Design review of an antibody Fv against a PilZ protein

The starting design is an antibody Fv that sits against the type IV pilus assembly protein PilZ from Methylococcaceae, mainly through its heavy chain (HC), with a smaller footprint from its light chain (LC).

Target sequence: MLEYDEKRNYIRMEIDCDVTYRLAGSDELHHGRCSSISGAGVSFIADRLFDPGKAMEINVIPKNTVTPSMTAFIEVIRSAQQDDGSYEVAATIKSIKGD

Starting design: VH: QLQLQESGPGLVKPSETLTLTCTVSGGPVITWFNAWVWIRQPPGKGLEWIGHIDPFLSTVYNPSLKSRVTVSVDTSKNQFSLKLNSVAATDTALYYCARFNLPGPKLIFDIWGQGTLVTVSS VL: QSALTQPASVSGSPGQSITISCTGTSSDLGDDKYVSWYQQHPGKAPELMIYKDSERPSGVSDRFSGSKSGNTASLTISGLQAEDEADYYCSSVGDNNRIVFGGGTKLTVL

The predicted pose of the binder on its target:
């Protein structure tokens, strides 16, 4: 079933990247994996639940040696626990550092 | 400001390989959320997408050309390139390089080169 | 063979309105696809006129409007002026990130 206009904006790259992330105001750095990204948002695998609206800084680190890392400021839309105990986090990209 | 400039031969013989290069100035050739695109326009005819390469070096090609086309990036020269094998008279066209916002929110071509005419003739 | 079908030509008199159609398959122009429109004057690269079906970039006259319903998109130009005489192309990103163009429409202002 087709979803609304939000899905029309979500032509996503399927990617294989490591991520590091932290909550706004925290120095504690965490590691995760990112499997998809679009101009509207990012989805990544984390080790904890985050409430909607939480602000985070994420650094996306491509596996190839050509594509530079990207640092973005994001806001959590949702997170959900996966069968293996990890969490999938979906977030909007609010800004890209250096832009 | 970001600018694109095509370069390459104006004349290529049938059955040979056409190589075109697009030099990117004013910014790096690898940038997030942008694809680098080759488009051609035969004389008096419409625009034809040839193919593109994204920031993760994934390529997508026009199925009608896929067996003959390669798009690549050279970060040391800040360029991206088109190779089109086994050219024929029907490959005569004005060739553009362009920036496309993919997978971006707008899905537009926002920056174009000036175009370079390539004639395939004996 | 363009993936999107446009009329080869349209014409109108100064002050009139005209509409250029653009039709594709669901995989090229279905409900989940955006259309964009480009104007090309002779000897120049195409210039963006409409994106996301109906949005105008800054600097584009509100005489240009766009719409899309089903597998058909439309560009409407009201208050035709001589400078509107150009070729017009629709474009979309279809399935598998394939970029497609219409065959182009030559607009003549009589």
């Amino acid at each position: 079933m087709l979803e609304y206009d939000e899905k029309r904006n979500y032509i996503r790259m399927e990617i294989d990247c490591d991520v590091t992330y932290r909550l706004a105001g925290s120095d504690e750095l965490h590691h995760g994996r990112c499997s998809s990204i679009s101009g509207a948002g990012v989805s990544f695998i984390a080790d904890r639940l985050f409430d909607p609206g939480k602000a985070m800084e994420i650094n996306v680190i491509p596996k190839n040696t050509v594509t530079p890392s990207m640092t973005a400021f994001i806001e959590v839309i949702r997170s959900a626990q996966q069968d293996d105990g990890s969490y999938e986090v979906a977030a909007t990209i609010k800004s890209i550092k250096g832009d | 400001q970001l600018q694109l400039q095509e370069s390459g031969p104006g004349l290529v013989k049938p059955s040979e390989t056409l190589t075109l290069t697009c030099t990117v100035s004013g910014g790096p050739v690898i940038t997030w959320f942008n694809a680098w695109v080759w488009i051609r326009q035969p004389p008096g005819k419409g625009l034809e997408w040839i193919g593109h390469i994204d920031p993760f070096l994934s390529t997508v090609y026009n199925p009608s050309l896929k067996s003959r086309v390669t798009v690549s990036v050279d970060t040391s020269k800040n360029q991206f390139s088109l190779k089109l094998n086994s050219v024929a008279a029907t490959d005569t066209a004005l060739y553009y390089c362009a920036r496309f916002n993919l997978p971006g929110p707008k899905l537009i071509f926002d920056i174009w080169g000036q175009g370079t005419l390539v004639t395939v003739s004996s | 063979q363009s993936a999107l079908t446009q009329p080869a030509s349209v014409s109108g008199s100064p002050g009139q309105s005209i509409t250029i159609s653009c039709t594709g398959t669901s995989s090229d122009l279905g409900d989940d696809k955006y259309v964009s429109w480009y104007q090309q004057h002779p000897g120049k690269a195409p210039e963006l006129m409409i994106y996301k079906d109906s949005e105008r970039p800054s600097g584009v006259s509100d005489r240009f409007s766009g719409s899309k319903s089903g597998n058909t998109a439309s560009l409407t130009i009201s208050g035709l002026q001589a400078e509107d005489e150009a070729d017009y192309y629709c474009s979309s990103v279809g399935d598998n990130n394939r970029i497609v163009f219409g065959g182009g429409t030559k607009l003549t202002v009589l």

Numbering is sequential along each chain. Binder residues carry HC or LC, and all others are the target's. HC Trp32 and HC Phe33 of CDR-H1, with HC Phe56 of CDR-H2, cover a hydrophobic patch that includes Met13, Ile15, Ile37, Val60 and Met70. HC Ile30, HC Pro55 and HC Leu57 line the Val66 to Pro68 loop. CDR-H3 and CDR-L3 meet at Ile11, and CDR-L1 reaches Asn9.

All structures and binding outcomes here are computed estimates, and none has been measured. Each design is built on and compared with the reference, the best design so far.

1. HC F33W and HC L57W enlarge two side chains. HC Phe33 lies against Ile37, Ser38, Gly39, Met70 and Ile96, and HC Leu57 against Val66. Computationally, this design binds unfavorably compared with the reference. It has no reliable placement on the target. Crowding is plausible, but neither change can be singled out.

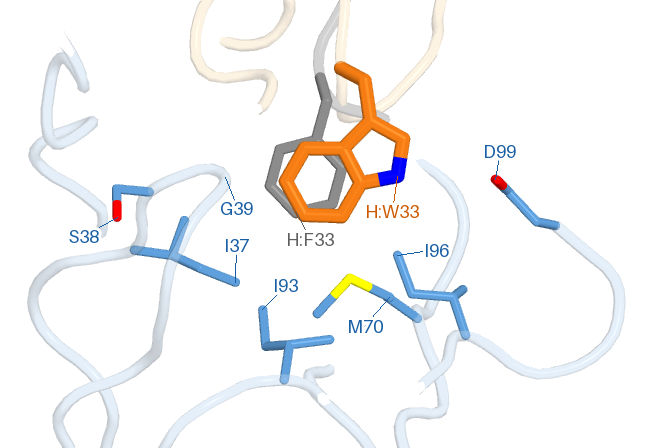
HC F33W beside Ile37, Met70 and Ile96, with the old side chain gray, the new one orange and target residues blue. In every panel, a dashed line is a polar contact in that particular model; only those that persist from model to model count as bonds in the text.

2. Let's talk about HC L57K, which puts a charge where leucine touches Val66. It is predicted to hurt binding. No dependable bound structure emerges, though lysine is probably a poor partner for a nonpolar valine.

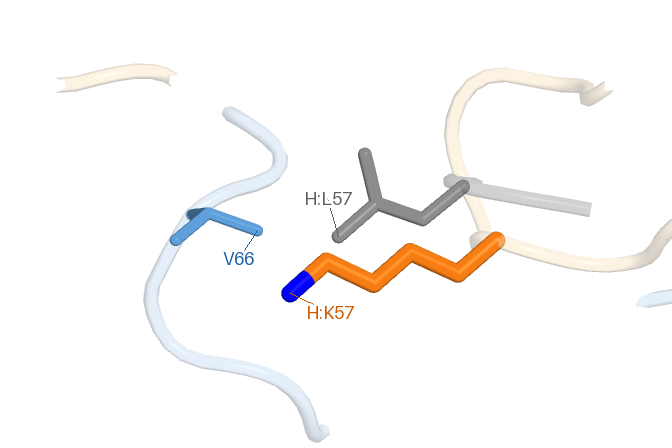
HC L57K beside target Val66.

3. HC I30Y replaces an isoleucine resting on Val66, Thr67 and Pro68, and LC V93M a valine on Ile11. Next to the reference, this variant is predicted to bind far worse. How it would sit is uncertain, and the effects of the two changes cannot be separated.

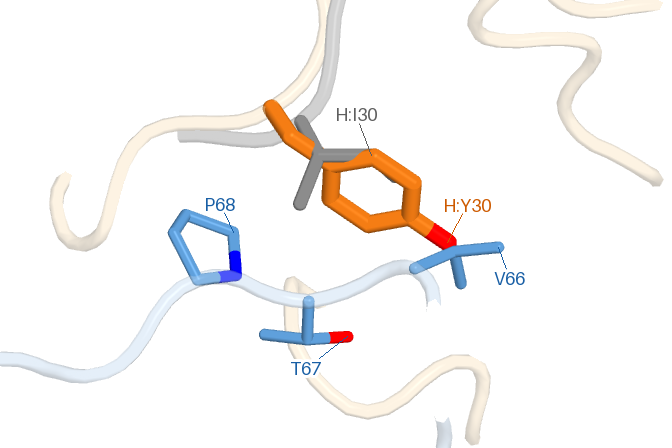
HC I30Y with target Val66, Thr67 and Pro68.

4. HC P55L removes a proline that touches Met13 and hydrogen-bonds through its backbone to Thr67. In the calculations, its binding compares unfavorably with the reference. Its contacts cannot be assigned, but the proline ring may hold CDR-H2 in a shape that suits both partners.

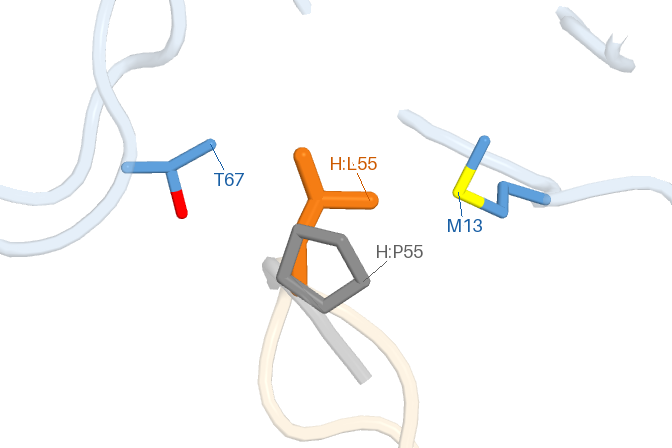
HC P55L with target Met13 and Thr67.

5. Consider HC I30H, a lone change to the isoleucine on the Val66 to Pro68 loop. It is expected to weaken binding. The complex is poorly defined, and a polar ring likely suits this loop less well than a branched aliphatic side chain.

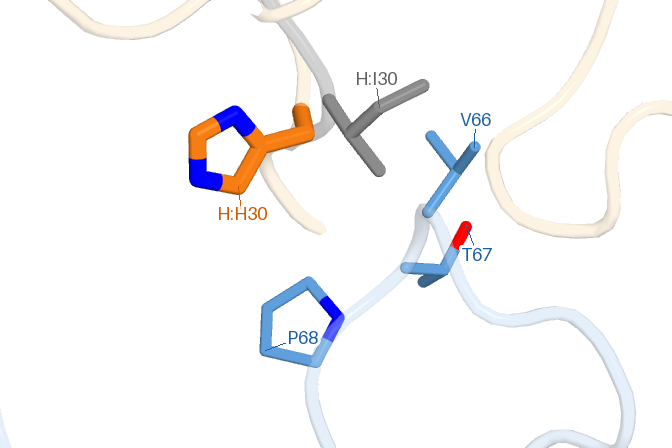
HC I30H beside target Val66, Thr67 and Pro68.

6. LC D32Q neutralizes a CDR-L1 aspartate that grazes Arg8. Beside the reference, the variant is predicted to bind about equally well. The glutamine leans on Lys7, apparently to little benefit, and the change is not kept.

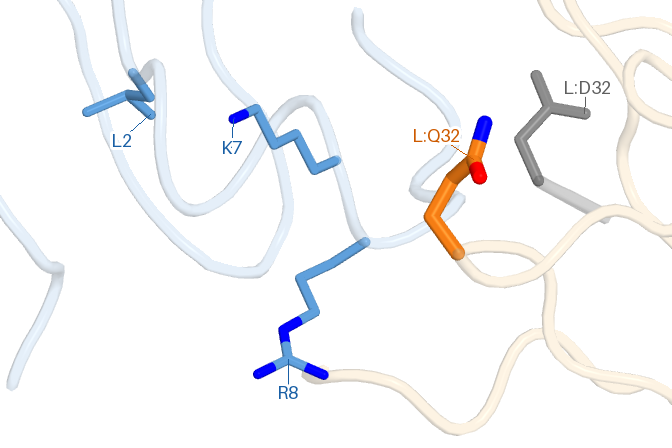
LC D32Q with target Leu2, Lys7 and Arg8.

7. LC K52Q alters a CDR-L2 lysine with no persistent target contact. Computationally, it binds comparably to the reference. Glutamine also stays clear of the target, which probably explains the indifference.

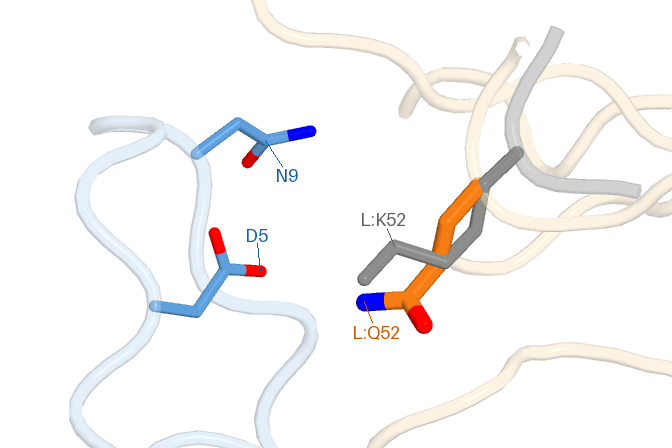
LC K52Q with target Asp5 and Asn9.

8. Take LC V93W, which enlarges the CDR-L3 valine on Ile11. It leaves predicted binding about the same. Tryptophan still touches Ile11, and HC Pro103 now meets Ser38. The site seems to accept bulk without rewarding it, so the starting design remains the reference.

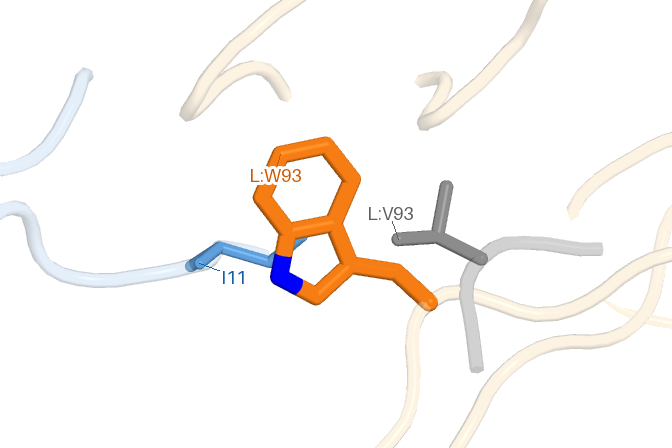
LC V93W beside target Ile11.

9. HC L107D replaces a CDR-H3 leucine that only brushes Ile11. Next to the reference, this variant is predicted to bind better. The aspartate settles against Tyr10 and Ile11 and hydrogen-bonds to the Ile11 backbone, while the LC Gly94 backbone gains a bond to Asn9. A carboxylate can accept a bond from a backbone amide, as leucine cannot, which likely explains the gain. This design becomes the reference.

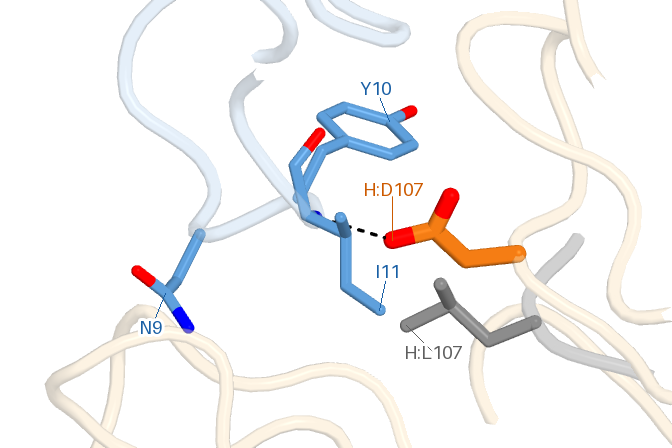
HC L107D with target Asn9, Tyr10 and Ile11.

10. HC W32L comes with HC H52L. The tryptophan spans Met13, Ile37, Val60, Thr67 and Met70 and hydrogen-bonds to the Pro68 backbone, while the histidine skims Ile11. Computed binding is comparable to the reference. HC Leu32 keeps only Met70, HC Leu52 hardly reaches Ile11, and HC Ile30 loses Val66. However, HC Phe56 picks up Ile37 and HC Leu57 picks up Asn64, which may compensate. Neither change is kept.

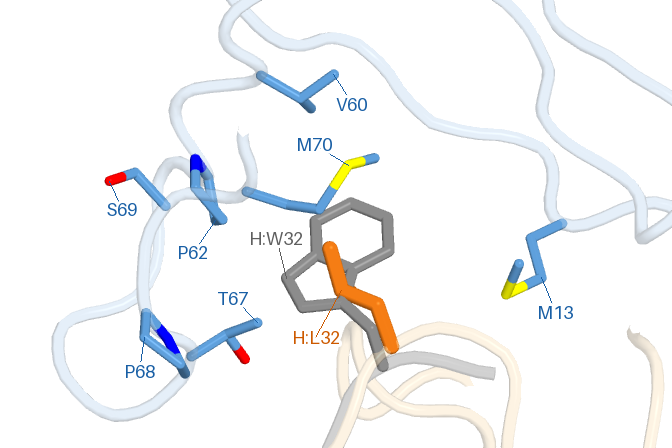
HC W32L among target Met13, Val60, Thr67, Pro68 and Met70.

11. Let's talk about LC G94A, at a glycine whose backbone bonds to Asn9. It makes no clear difference to predicted binding. The bond survives, presumably because it needs no side chain, although HC Trp32 loses Thr67 and HC Phe56 loses Met13. Glycine stays.

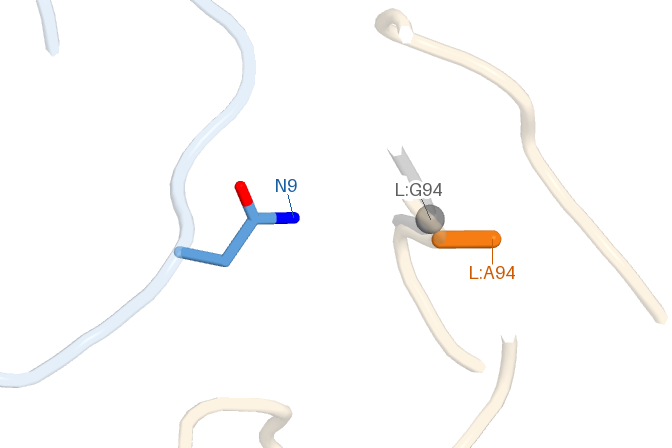
LC G94A beside target Asn9.

12. HC K106S shortens a CDR-H3 lysine in glancing contact with Tyr10. Set against the reference, it is modelled to bind about as well. Serine sits against Tyr10, but seemingly adds too little to matter, and is not adopted.

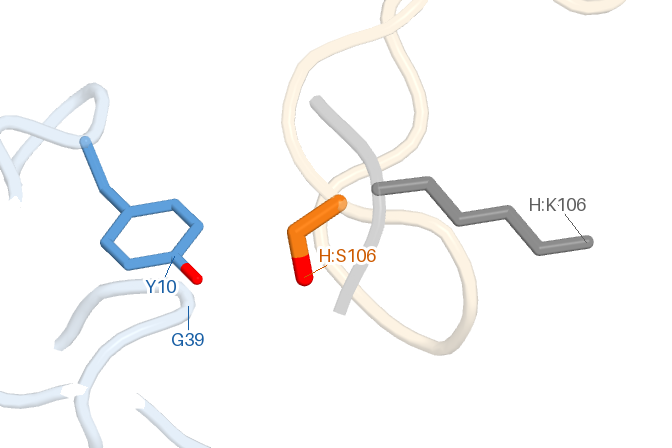
HC K106S with target Tyr10 and Gly39.

13. HC H52F changes the histidine at the fringe of Ile11. Computationally, this design binds on a par with the reference. Phenylalanine makes fuller contact with Ile11, while LC Tyr34 loses a hydrogen bond to Asp5, possibly an even trade. Histidine stays.

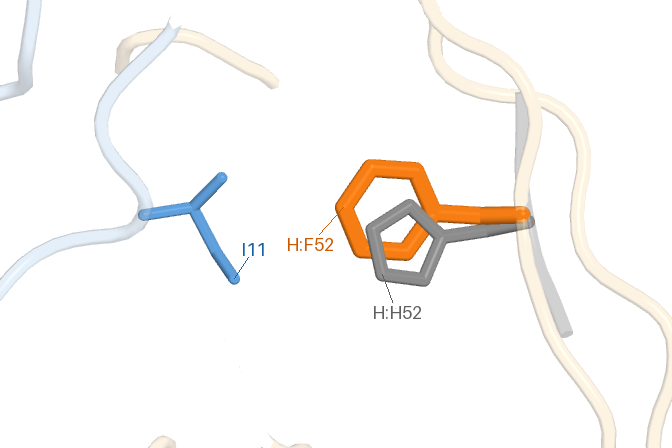
HC H52F beside target Ile11.

14. Consider LC V93Q, where the reference valine touches Ile11 and bonds through its backbone to Asn9. It is predicted to hurt binding. Glutamine keeps Ile11 but loses that bond. HC Phe100 leaves Ile11, and HC Asp107 loses both Tyr10 and its bond to the Ile11 backbone. LC Tyr34 gains Lys7 and Asn9, and LC Asp53 forms a salt bridge with Lys7. The polar amide may shift this target segment into a less favorable arrangement.

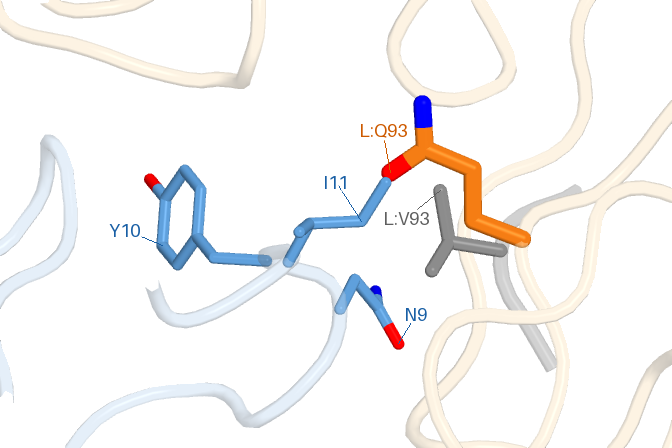
LC V93Q with target Asn9, Tyr10 and Ile11.

15. HC P105G replaces a CDR-H3 proline that just reaches Tyr10. Next to the reference, this variant is predicted to bind far better. The glycine only skims Tyr10, Gly39 and Ala40, but neighboring HC Gly104 gains a backbone-to-backbone hydrogen bond with Gly39. Removing the ring probably frees the loop to make it. That seems to outweigh the lost contacts of HC Ile30 with Thr67, HC Asp107 with Tyr10 and LC Tyr34 with Asp5. The change is carried forward.

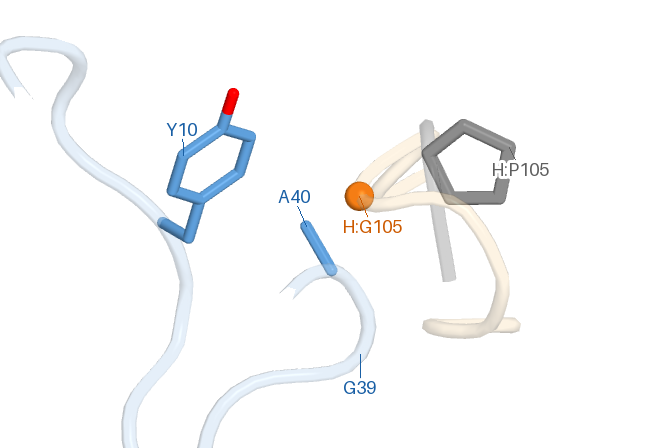
HC P105G with target Tyr10, Gly39 and Ala40.

16. HC A35V alters an alanine with no lasting target contact, and LC Y34L a tyrosine lying on Arg8 and Tyr10. Computationally, the pair binds favorably compared with the reference. The valine stays off the target and the leucine keeps both partners. HC Asp107 regains Tyr10, and the LC Asp32 backbone bonds to Arg8. Subtle loop repositioning could be responsible, but neither change can be credited alone. Both join the reference.

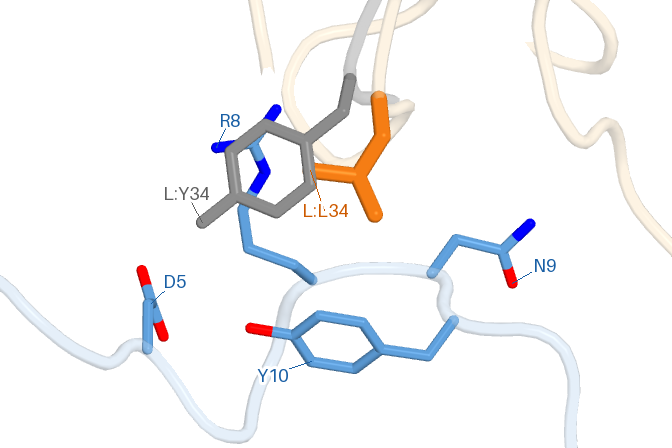
LC Y34L with target Asp5, Arg8, Asn9 and Tyr10.

17. Take LC L34F, which puts a ring in place of the leucine on Arg8 and Tyr10. Predicted binding is essentially unchanged. Phenylalanine holds both partners, while HC Asp107 loses Tyr10 and LC Asp32 its bond to Arg8. LC Lys68 no longer sits near the like-charged Arg8, which may offset those losses. Leucine stays.

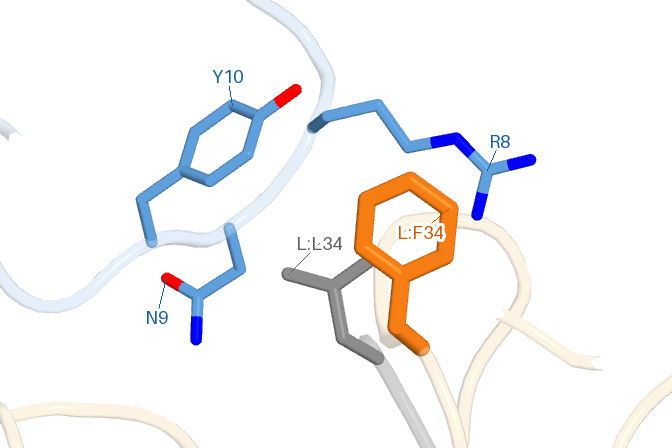
LC L34F with target Arg8, Asn9 and Tyr10.

18. HC F56R replaces the ring nestled among Met13, Ile15, Cys17, Pro62 and Thr67. Against the reference, this variant is predicted to bind worse. Arginine lies along Met13, Glu14 and Ile15 and bonds to the Glu14 backbone, but gives up Cys17, Pro62 and Thr67, and HC Trp32 loses Val60. The new bond apparently cannot repay the lost hydrophobic burial.

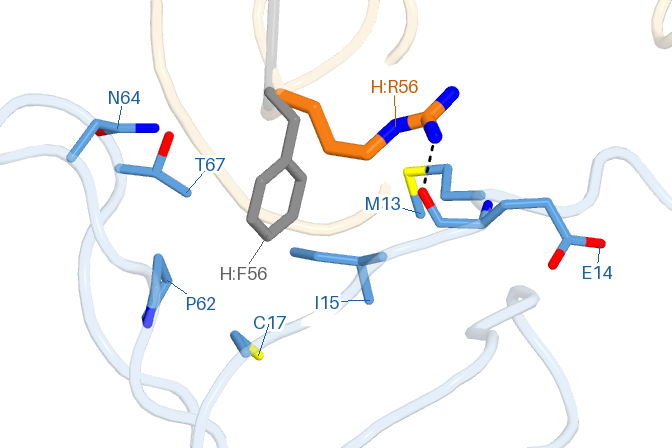
HC F56R among target Met13, Glu14, Ile15, Cys17 and Pro62.

The best overall is design 16, which carries HC A35V, HC P105G, HC L107D and LC Y34L. It is predicted to bind far better than the start, and its interface is modelled with confidence.

Final design: VH: QLQLQESGPGLVKPSETLTLTCTVSGGPVITWFNVWVWIRQPPGKGLEWIGHIDPFLSTVYNPSLKSRVTVSVDTSKNQFSLKLNSVAATDTALYYCARFNLPGGKDIFDIWGQGTLVTVSS VL: QSALTQPASVSGSPGQSITISCTGTSSDLGDDKLVSWYQQHPGKAPELMIYKDSERPSGVSDRFSGSKSGNTASLTISGLQAEDEADYYCSSVGDNNRIVFGGGTKLTVL

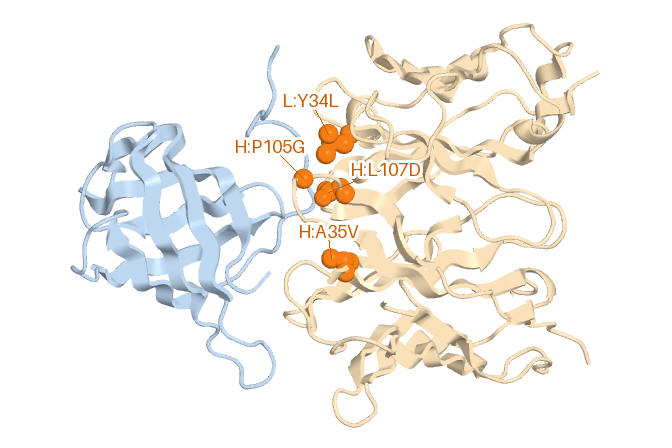
The final complex, with the target pale blue, the binder pale orange and side chains that differ from the start as orange spheres.

The predictions favor a binder that covers the hydrophobic patch with nonpolar side chains and meets the neighboring loops with hydrogen bonds. On the patch, that means aromatic rings at HC Phe33 and HC Phe56, with HC Ile30, HC Pro55 and HC Leu57 retained at the rim. HC Trp32 makes broad contact too, although leucine is tolerated there alongside HC H52L.

In CDR-H3, the predictions favor a short acceptor, HC Asp107, for the Ile11 backbone, and a flexible HC Gly105, which appears to let the loop pair with Gly39. The light chain holds Arg8 and Asn9 largely through its backbone, with a salt bridge from LC Asp53 to Arg8. Leucine or phenylalanine serves at LC position 34 in the presence of HC Val35, and valine at LC position 93, where tryptophan is also tolerated in the starting design.

The changes to avoid, on these predictions, are positive charge at HC positions 56 and 57, histidine at HC position 30, leucine for HC Pro55 and glutamine at LC position 93. Larger aromatics at HC positions 30, 33 and 57 are also suspect, though they appear only in paired changes. Extra side-chain contact at the margins brings no clear predicted gain, so hydrogen bonds involving the backbone look the more promising route.